A binder for this site on the Na+-translocating membrane potential-generating system MpsC domain-containing protein, from Peptococcaceae, has mixed chemistry to satisfy. The target's helices present greasy side chains (Tyr13, Leu14, Val17, Leu95) beside acidic ones (Asp12, Asp16, Glu20), while its loops offer Asn96 and a tail of Lys121, Pro122 and Leu123. How do we cover the greasy surface without leaving polar groups unpaired?

Target sequence: MSSRKERTAGDDYLGDVKQEIIRCYNQVNQRIFNIGTKWVKVELSDHYIFVIAKHRRVAGNAIVDQKLPILSRMVDVVLLDEFKESLNIELSRQLNLDIETVLKDYDPLTELAGTLIVLNKPL

Starting nanobody: QVQLVESGGGLVQAGGSLRLSCAASGAISSLNAMTWFRQAPGKEREFVAAVHFLGDRTTYLPSVKGRFTISRDNAKNTVYLQMSSLKPEDTAVYYCGGSTRILVERPEQYDYWGQGTQVTVSS

The two are predicted to dock like this:
Amino acid sequence: MSSRKERTAGDDYLGDVKQEIIRCYNQVNQRIFNIGTKWVKVELSDHYIFVIAKHRRVAGNAIVDQKLPILSRMVDVVLLDEFKESLNIELSRQLNLDIETVLKDYDPLTELAGTLIVLNKPL
Amino acid sequence: QVQLVESGGGLVQAGGSLRLSCAASGAISSLNAMTWFRQAPGKEREFVAAVHFLGDRTTYLPSVKGRFTISRDNAKNTVYLQMSSLKPEDTAVYYCGGSTRILVERPEQYDYWGQGTQVTVSS
Repeated sequence: MSSRKERTAGDDYLGDVKQEIIRCYNQVNQRIFNIGTKWVKVELSDHYIFVIAKHRRVAGNAIVDQKLPILSRMVDVVLLDEFKESLNIELSRQLNLDIETVLKDYDPLTELAGTLIVLNKPL
Repeated sequence: QVQLVESGGGLVQAGGSLRLSCAASGAISSLNAMTWFRQAPGKEREFVAAVHFLGDRTTYLPSVKGRFTISRDNAKNTVYLQMSSLKPEDTAVYYCGGSTRILVERPEQYDYWGQGTQVTVSS
């Protein structure tokens, strides 16, 4: 159902930008973690892109998780670092962005992931 | 540095057509949008039409949508504004703006400006 507020040309393009960010996020998420997201939301502010996503925890090997929890945590760190680097590259390429850093965390209890993309210049 | 040069303005009778050109040179790879604004005497500079380089998405002021068409020729680094069904209220100085930002709506968000070209529509 369409919004009741009057849509302007700027509102359409803002949606396009958010959808492109969502596309990049989902592509990298699928490539690195081989999982889909239940949903992704994007908020844009001056020097920041904030992405909140909901997805299941990346499946580990239950025996490894139990027997070698330090190894499991090391794998998680490597995958997280790869995600952040890949997202930086993909967003920079697709949106011609100048990204200072990508920060990311995941809460398995709520299945929420937060990603903050900090830009060197305003969006 | 980016330089923008407008051309194509002039005097035309109501109902007539004009095509404005904005040629870009210099560090043009840094641009994410090129936009036409207009300013009538005693009025603030008003957004008219933009081409956003993400997907070559075009956006228009509602009052000109259907009458004006913005287009981009990448080979010539030129943006055009085809104006049809011109009305006396379209009389203004038309300015080409260029921005390195993804989200642009207001004139202060533009890094580069042309000198302006006068469009006068007689009744």

Numbering is sequential along each chain and follows no antibody scheme. All structures and binding effects here are computed, and none is measured.

## Mutant 1

Problem: Does R57Y+R101H+L103N make this nanobody a better binder?

Solution: No, it is predicted to be a worse one. In the starting binder, Arg57 of CDR2 forms a salt bridge with the target's Asp16. In CDR3, Arg101 hydrogen-bonds to the backbone of the target's Leu123, and Leu103 lies against its Tyr13, Leu14, Val17 and Leu123. The mutant gives up charge and greasy surface together and has no reliable pose, so we cannot single out an edit.

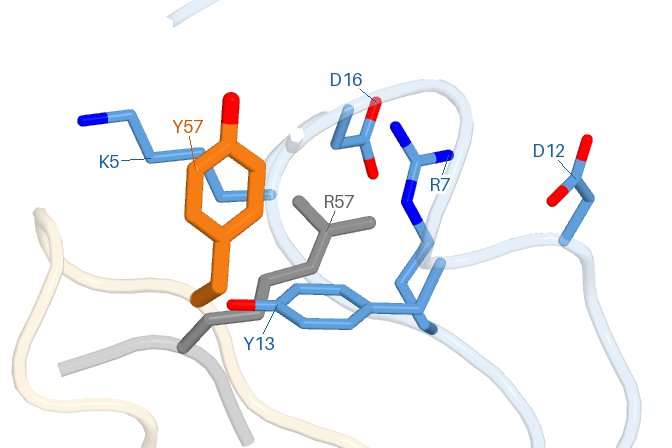
R57Y near the target's Asp12, Tyr13 and Asp16, with the old side chain gray, the new one orange and target residues blue. Each close-up shows one of several predicted models, with close polar atoms joined by dashes; a bond that most other predictions lack is treated as absent in the text.

## Mutant 2

Problem: Is this binder improved by L31P?

Solution: It appears not; predicted binding worsens. The binder's Leu31, in CDR1, only grazes the target's Asn96, so lost contact explains little. Proline restricts the backbone and may distort the loop, but with no dependable pose that remains a guess.

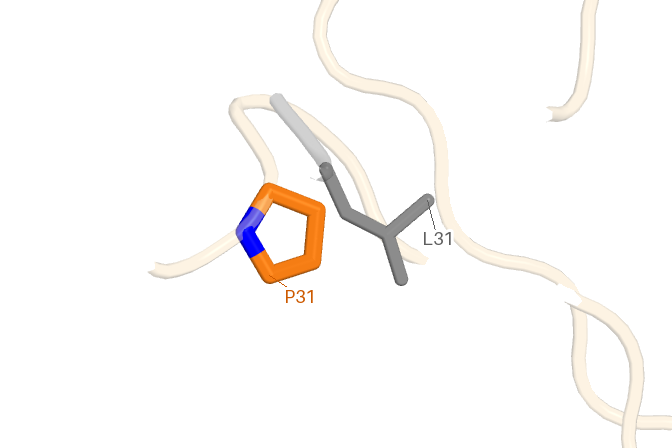
L31P, with no target residue close enough to draw.

## Mutant 3

Problem: S30I: keep or toss, binding-wise?

Solution: Either; predicted binding is about the same. Serine and isoleucine at this CDR1 position both just brush the target's Asn96, so the added carbon seems to have little to cover. We stay with the starting design.

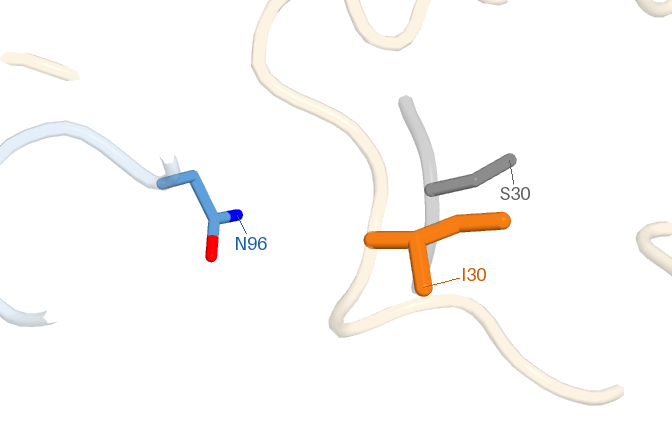
S30I beside the target's Asn96.

## Mutant 4

Problem: Claim: the N32T mutant and the best design so far are predicted to bind about equally. True or false?

Solution: False; the mutant is predicted to bind far worse. The binder's Asn32, in CDR1, rests against the target's Asn96 and hydrogen-bonds to it. With threonine, no convincing pose emerges. It too is polar, but its shorter, branched side chain probably cannot reproduce the amide's reach and geometry.

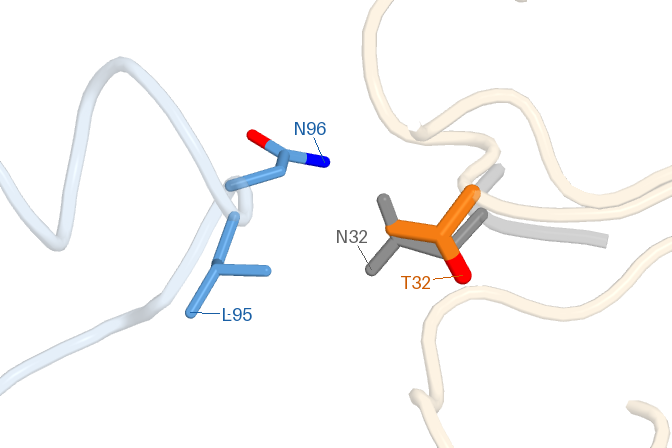
N32T near the target's Leu95 and Asn96.

## Mutant 5

Problem: Does L54S+T59R+T100Y make a better binder?

Solution: No, a far worse one by prediction. In CDR2, the binder's Leu54 nestles against the target's Val17, Glu20 and Leu95, and Thr59 touches its Ala9. Thr100 of CDR3 skims the target's Lys121. Serine removes greasy surface while the other edits add bulk. Any of them could contribute, and the pose is too uncertain to tell.

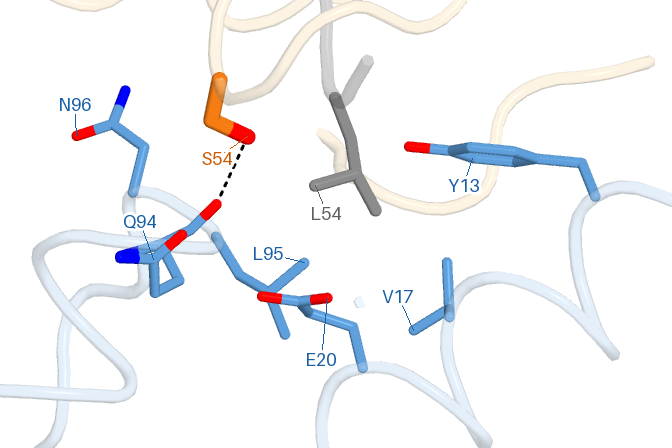
L54S near the target's Val17, Glu20 and Leu95.

## Mutant 6

Problem: Is this binder improved by L31I+N32T+R57F?

Solution: It appears not; computed binding worsens, and no pose is trustworthy. Beside a mild swap at position 31, the binder loses the amide that pairs with the target's Asn96 and the charge that pairs with its Asp16. N32T is harmful alone, so we cannot separately blame the phenylalanine.

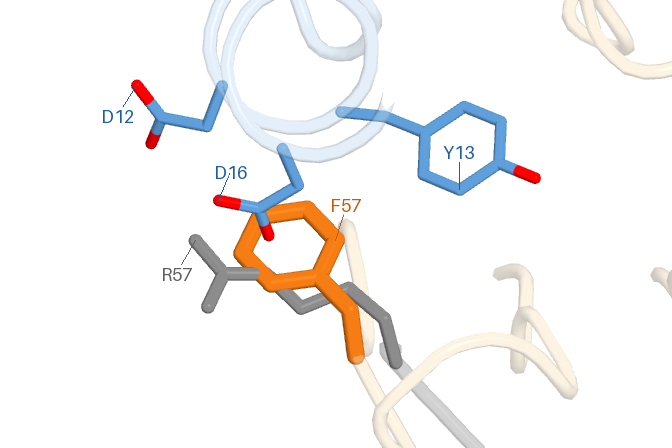
R57F near the target's Asp12, Tyr13 and Asp16.

## Mutant 7

Problem: H52I: keep or toss?

Solution: Toss; binding is expected to worsen. The binder's His52, in CDR2, sits against the target's Tyr13. A flat ring may suit that aromatic neighbor better than branched isoleucine does, though the mutant gives no reliable pose to check.

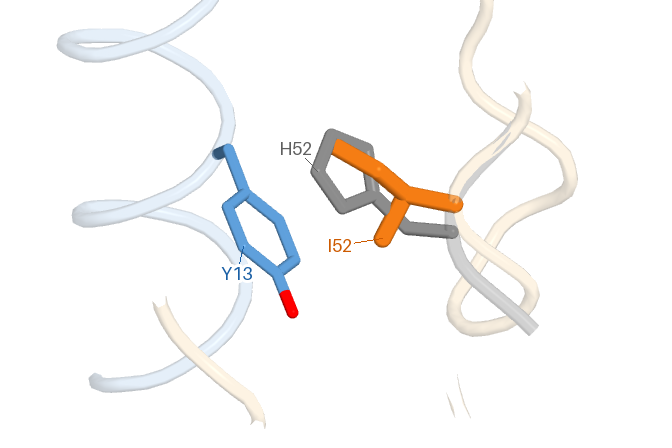
H52I beside the target's Tyr13.

## Mutant 8

Problem: Claim: the S29L+T59S+T100R mutant and the best design so far are predicted to bind about equally. True or false?

Solution: False; predicted binding is worse. The binder's Ser29, in CDR1, hydrogen-bonds through its backbone to the target's Asn96, and leucine might crowd that arrangement. T59S removes a methyl near the target's Ala9, and T100R brings positive charge toward its Lys121. Without a credible pose, these possibilities stay entangled.

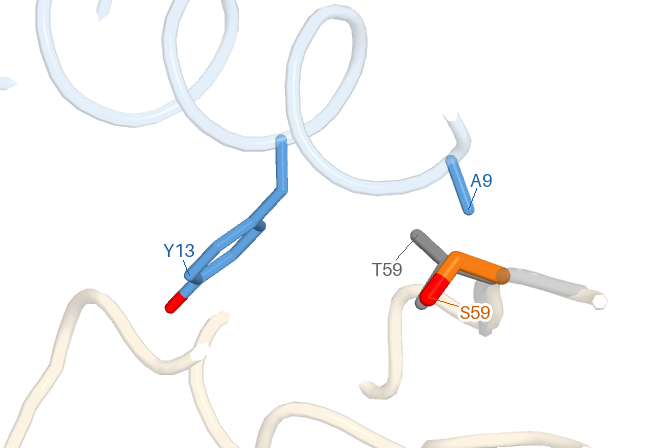
T59S near the target's Ala9 and Tyr13.

## Mutant 9

Problem: Does I102V make a better binder?

Solution: No, it is predicted to be about the same. The binder's Ile102, in CDR3, contacts the target's Tyr13, Val17 and Leu123. Valine loses the Tyr13 contact, backbone hydrogen bond included, but keeps the others, and the binder's Leu54 now touches Tyr13. A slightly smaller greasy side chain seems sufficient. The starting design remains the best design so far.

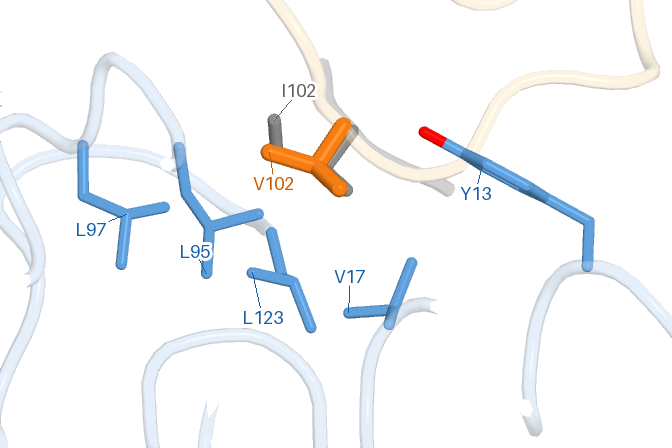
I102V near the target's Tyr13, Val17 and Leu123.

## Mutant 10

Problem: Is this binder improved by G55N?

Solution: It appears so; predicted binding strengthens. The binder's Gly55, in CDR2, makes no lasting contact, whereas asparagine hydrogen-bonds to the target's Asp16. An amide donor is a natural partner for a carboxylate, which plausibly explains the gain. Nearby, the binder's Leu54 and Arg57 add contacts with the target's Tyr13 and Asp12, respectively, although Ile102 loses its backbone bond to Tyr13. We carry G55N forward.

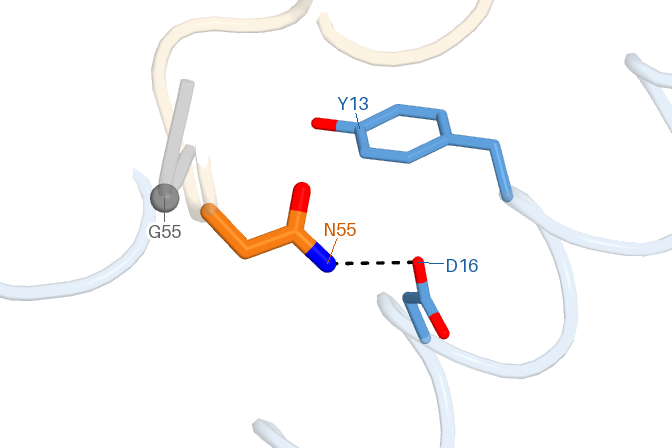
G55N near the target's Tyr13 and Asp16.

## Mutant 11

Problem: S30I, now on top of G55N: keep or toss?

Solution: Either; computed binding is essentially unaffected. The binder's residue 30 again only skims the target's Asn96, and its Asn32 loses some contact there at no evident cost. We leave Ser30 in place.

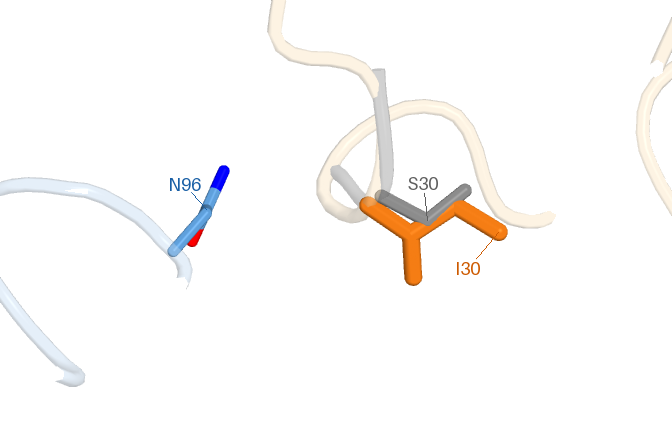
S30I next to the target's Asn96.

## Mutant 12

Problem: Claim: the Q109Y mutant and the best design so far are predicted to bind about equally. True or false?

Solution: False; the mutant is predicted to bind better. The binder's Gln109, in CDR3, has no steady partner, but tyrosine settles against the target's Pro122. Aromatic faces pair well with proline rings, a likely source of the gain. The binder's Arg101 also picks up a hydrogen bond to the Pro122 backbone, while Thr100 loses one to the target's Lys121. Q109Y joins G55N in the best design so far.

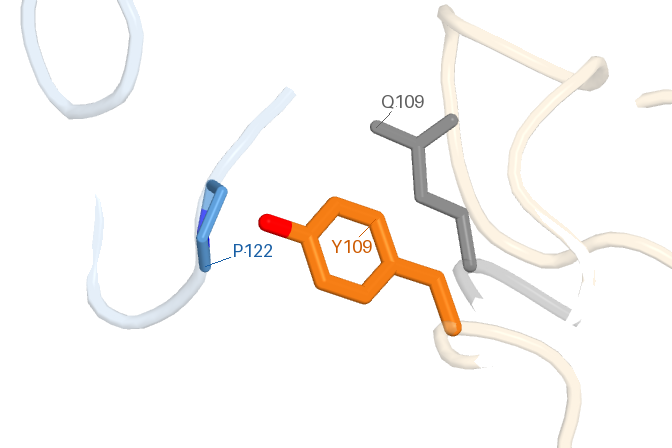
Q109Y beside the target's Pro122.

## Mutant 13

Problem: Does N55T make a better binder?

Solution: No, the prediction is for a far worse one. The binder's Thr55 touches the target's Tyr13 and Asp16 but lacks asparagine's hydrogen bond to Asp16, and Leu54 loses contact with Tyr13. New backbone hydrogen bonds elsewhere do not rescue it. The amide probably matters, and a branched residue may also strain a spot that began as glycine.

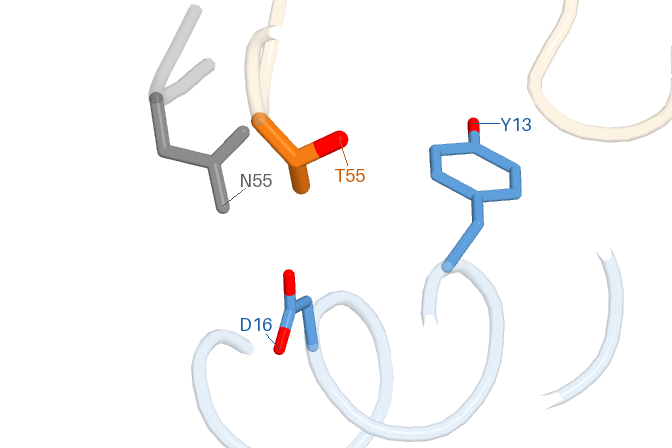
N55T near the target's Tyr13 and Asp16.

## Mutant 14

Problem: Is this binder improved by N55H+R57K+R101Y?

Solution: It appears not; predicted binding worsens greatly. The binder's Lys57 keeps the salt bridge with the target's Asp16 but no longer touches Asp12. His55 gives up the hydrogen bond to Asp16 and merely grazes Glu20. Tyr101 lies along the target's tail without arginine's bond to the Pro122 backbone. Lost hydrogen bonds are a plausible cause, but no edit is isolated.

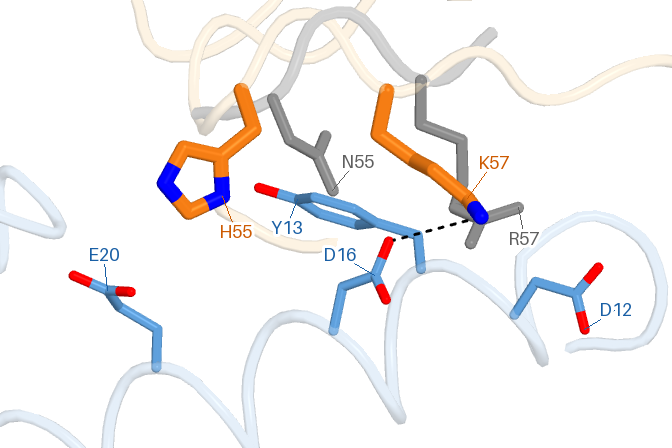
R57K+N55H near the target's Asp12, Tyr13, Asp16 and Glu20.

## Mutant 15

Problem: L54V: keep or toss?

Solution: Toss; modelled binding is far worse. The binder's Leu54 reaches the target's Tyr13, Glu20 and Leu95, while valine holds no steady contact at all. Both are greasy, so the difference is probably reach: valine is a carbon shorter and branches nearer the backbone.

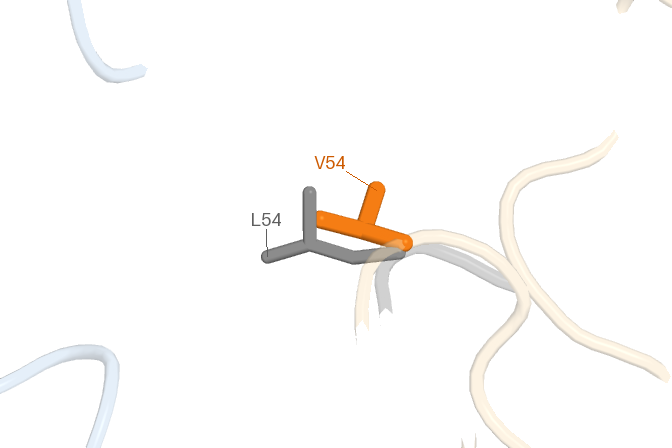
L54V, with the old binder laid onto the new pose and no target residue close enough to draw.

## Mutant 16

Problem: Claim: the I102S mutant and the best design so far are predicted to bind about equally. True or false?

Solution: False; predicted binding is far worse. The binder's Ile102 now sits among the target's Val17, Leu95 and Leu123. Serine retains only Leu123, and the pose shifts. Since valine was tolerated earlier, this position seems to need hydrophobic bulk, which a small polar side chain cannot supply.

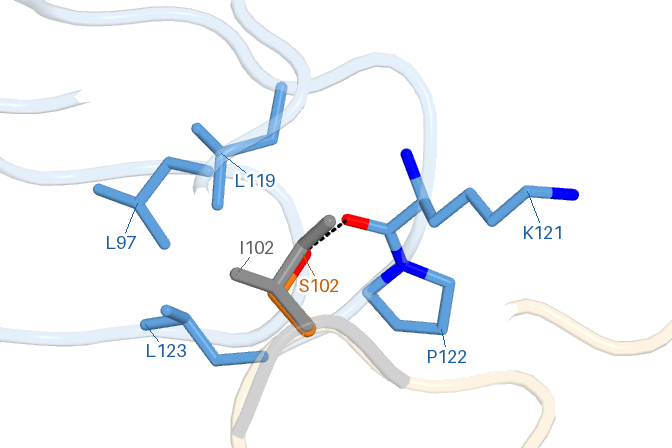
I102S near the target's Leu97, Pro122 and Leu123, with the old binder laid onto the new pose.

## Mutant 17

Problem: Does S29G+R101Q+L103R make a better binder?

Solution: Yes, it is predicted to. The binder's Ser29 has by now only a faint contact with the target's Asn96, and Gly29 restores the backbone hydrogen bond. Gln101 keeps arginine's bond to the backbone of the target's Pro122. Arg103 still lies against the target's Leu14 and Leu123, presumably through its long carbon stem, and adds a backbone-to-backbone bond with Leu123. The binder's Thr100 and Arg106 also gain hydrogen bonds to the tail. The credit belongs to the set, and we carry all three edits forward.

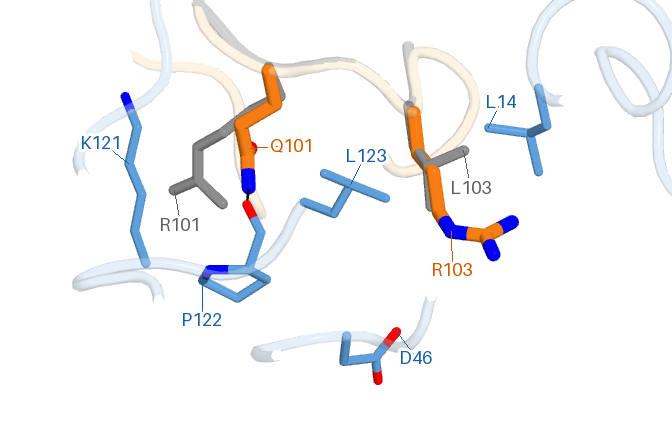
R101Q+L103R near the target's Leu14, Asp46, Pro122 and Leu123.

## Mutant 18

Problem: Is this binder improved by Q101G?

Solution: It appears not; computed binding worsens. Glycine at this binder position loses both the hydrogen bond to the target's Pro122 and the contact with its Leu123. The binder's Arg106 also lets go of the Leu123 backbone, suggesting that Gln101 helps organize the surrounding contacts. We retain the glutamine.

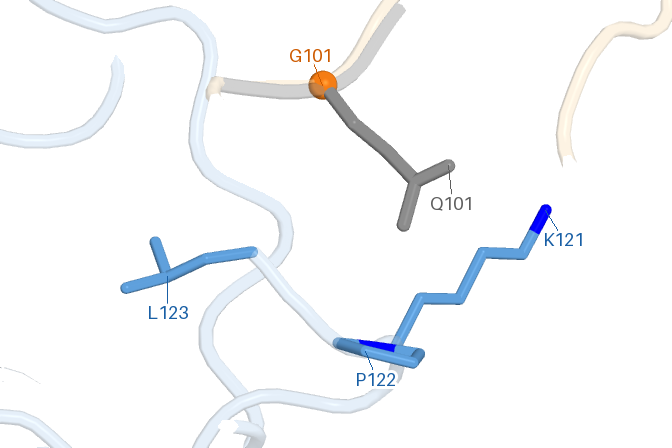
Q101G near the target's Lys121, Pro122 and Leu123.

## What the target asks of a binder

The best design overall carries S29G+G55N+R101Q+L103R+Q109Y. It is predicted to bind far better than the start, with a confidently modelled interface.

Final nanobody: QVQLVESGGGLVQAGGSLRLSCAASGAIGSLNAMTWFRQAPGKEREFVAAVHFLNDRTTYLPSVKGRFTISRDNAKNTVYLQMSSLKPEDTAVYYCGGSTQIRVERPEYYDYWGQGTQVTVSS

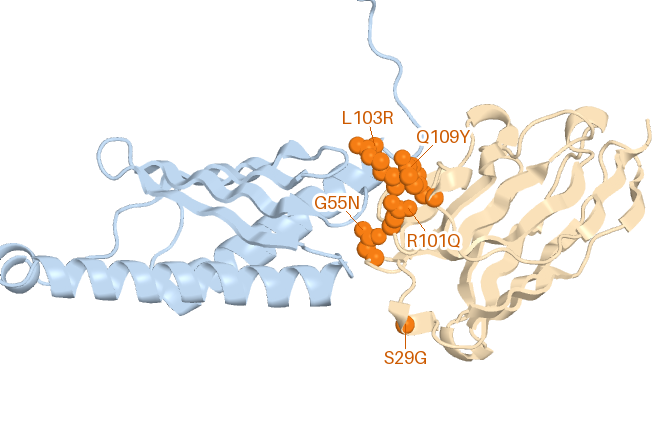
The whole final complex, with the target pale blue, the binder pale orange and side chains that differ from the start as orange spheres.

On the target's greasy helical surface, the predictions favor leucine's reach at binder position 54, hydrophobic bulk at 102 (isoleucine, or valine where tested) and histidine over isoleucine at 52, against the target's Tyr13. For polar partners, they favor binder Asn32 facing the target's Asn96 and binder Asn55 facing its Asp16. The binder's Arg57 also pairs with Asp16, though it is never edited alone.

Along the target's tail, the predictions favor binder Tyr109 against Pro122 and a long hydrogen-bond donor, such as glutamine, at 101. Gly29 and Arg103 are supported only as a set with Gln101. The binder's Arg106 bridges to the target's Asp46 in the final model, but its contribution is untested.

Position 30 seems indifferent to serine or isoleucine. The predictions argue against proline at 31, threonine in place of either asparagine, a shorter side chain at 54, glycine at 101 and a small polar residue at 102.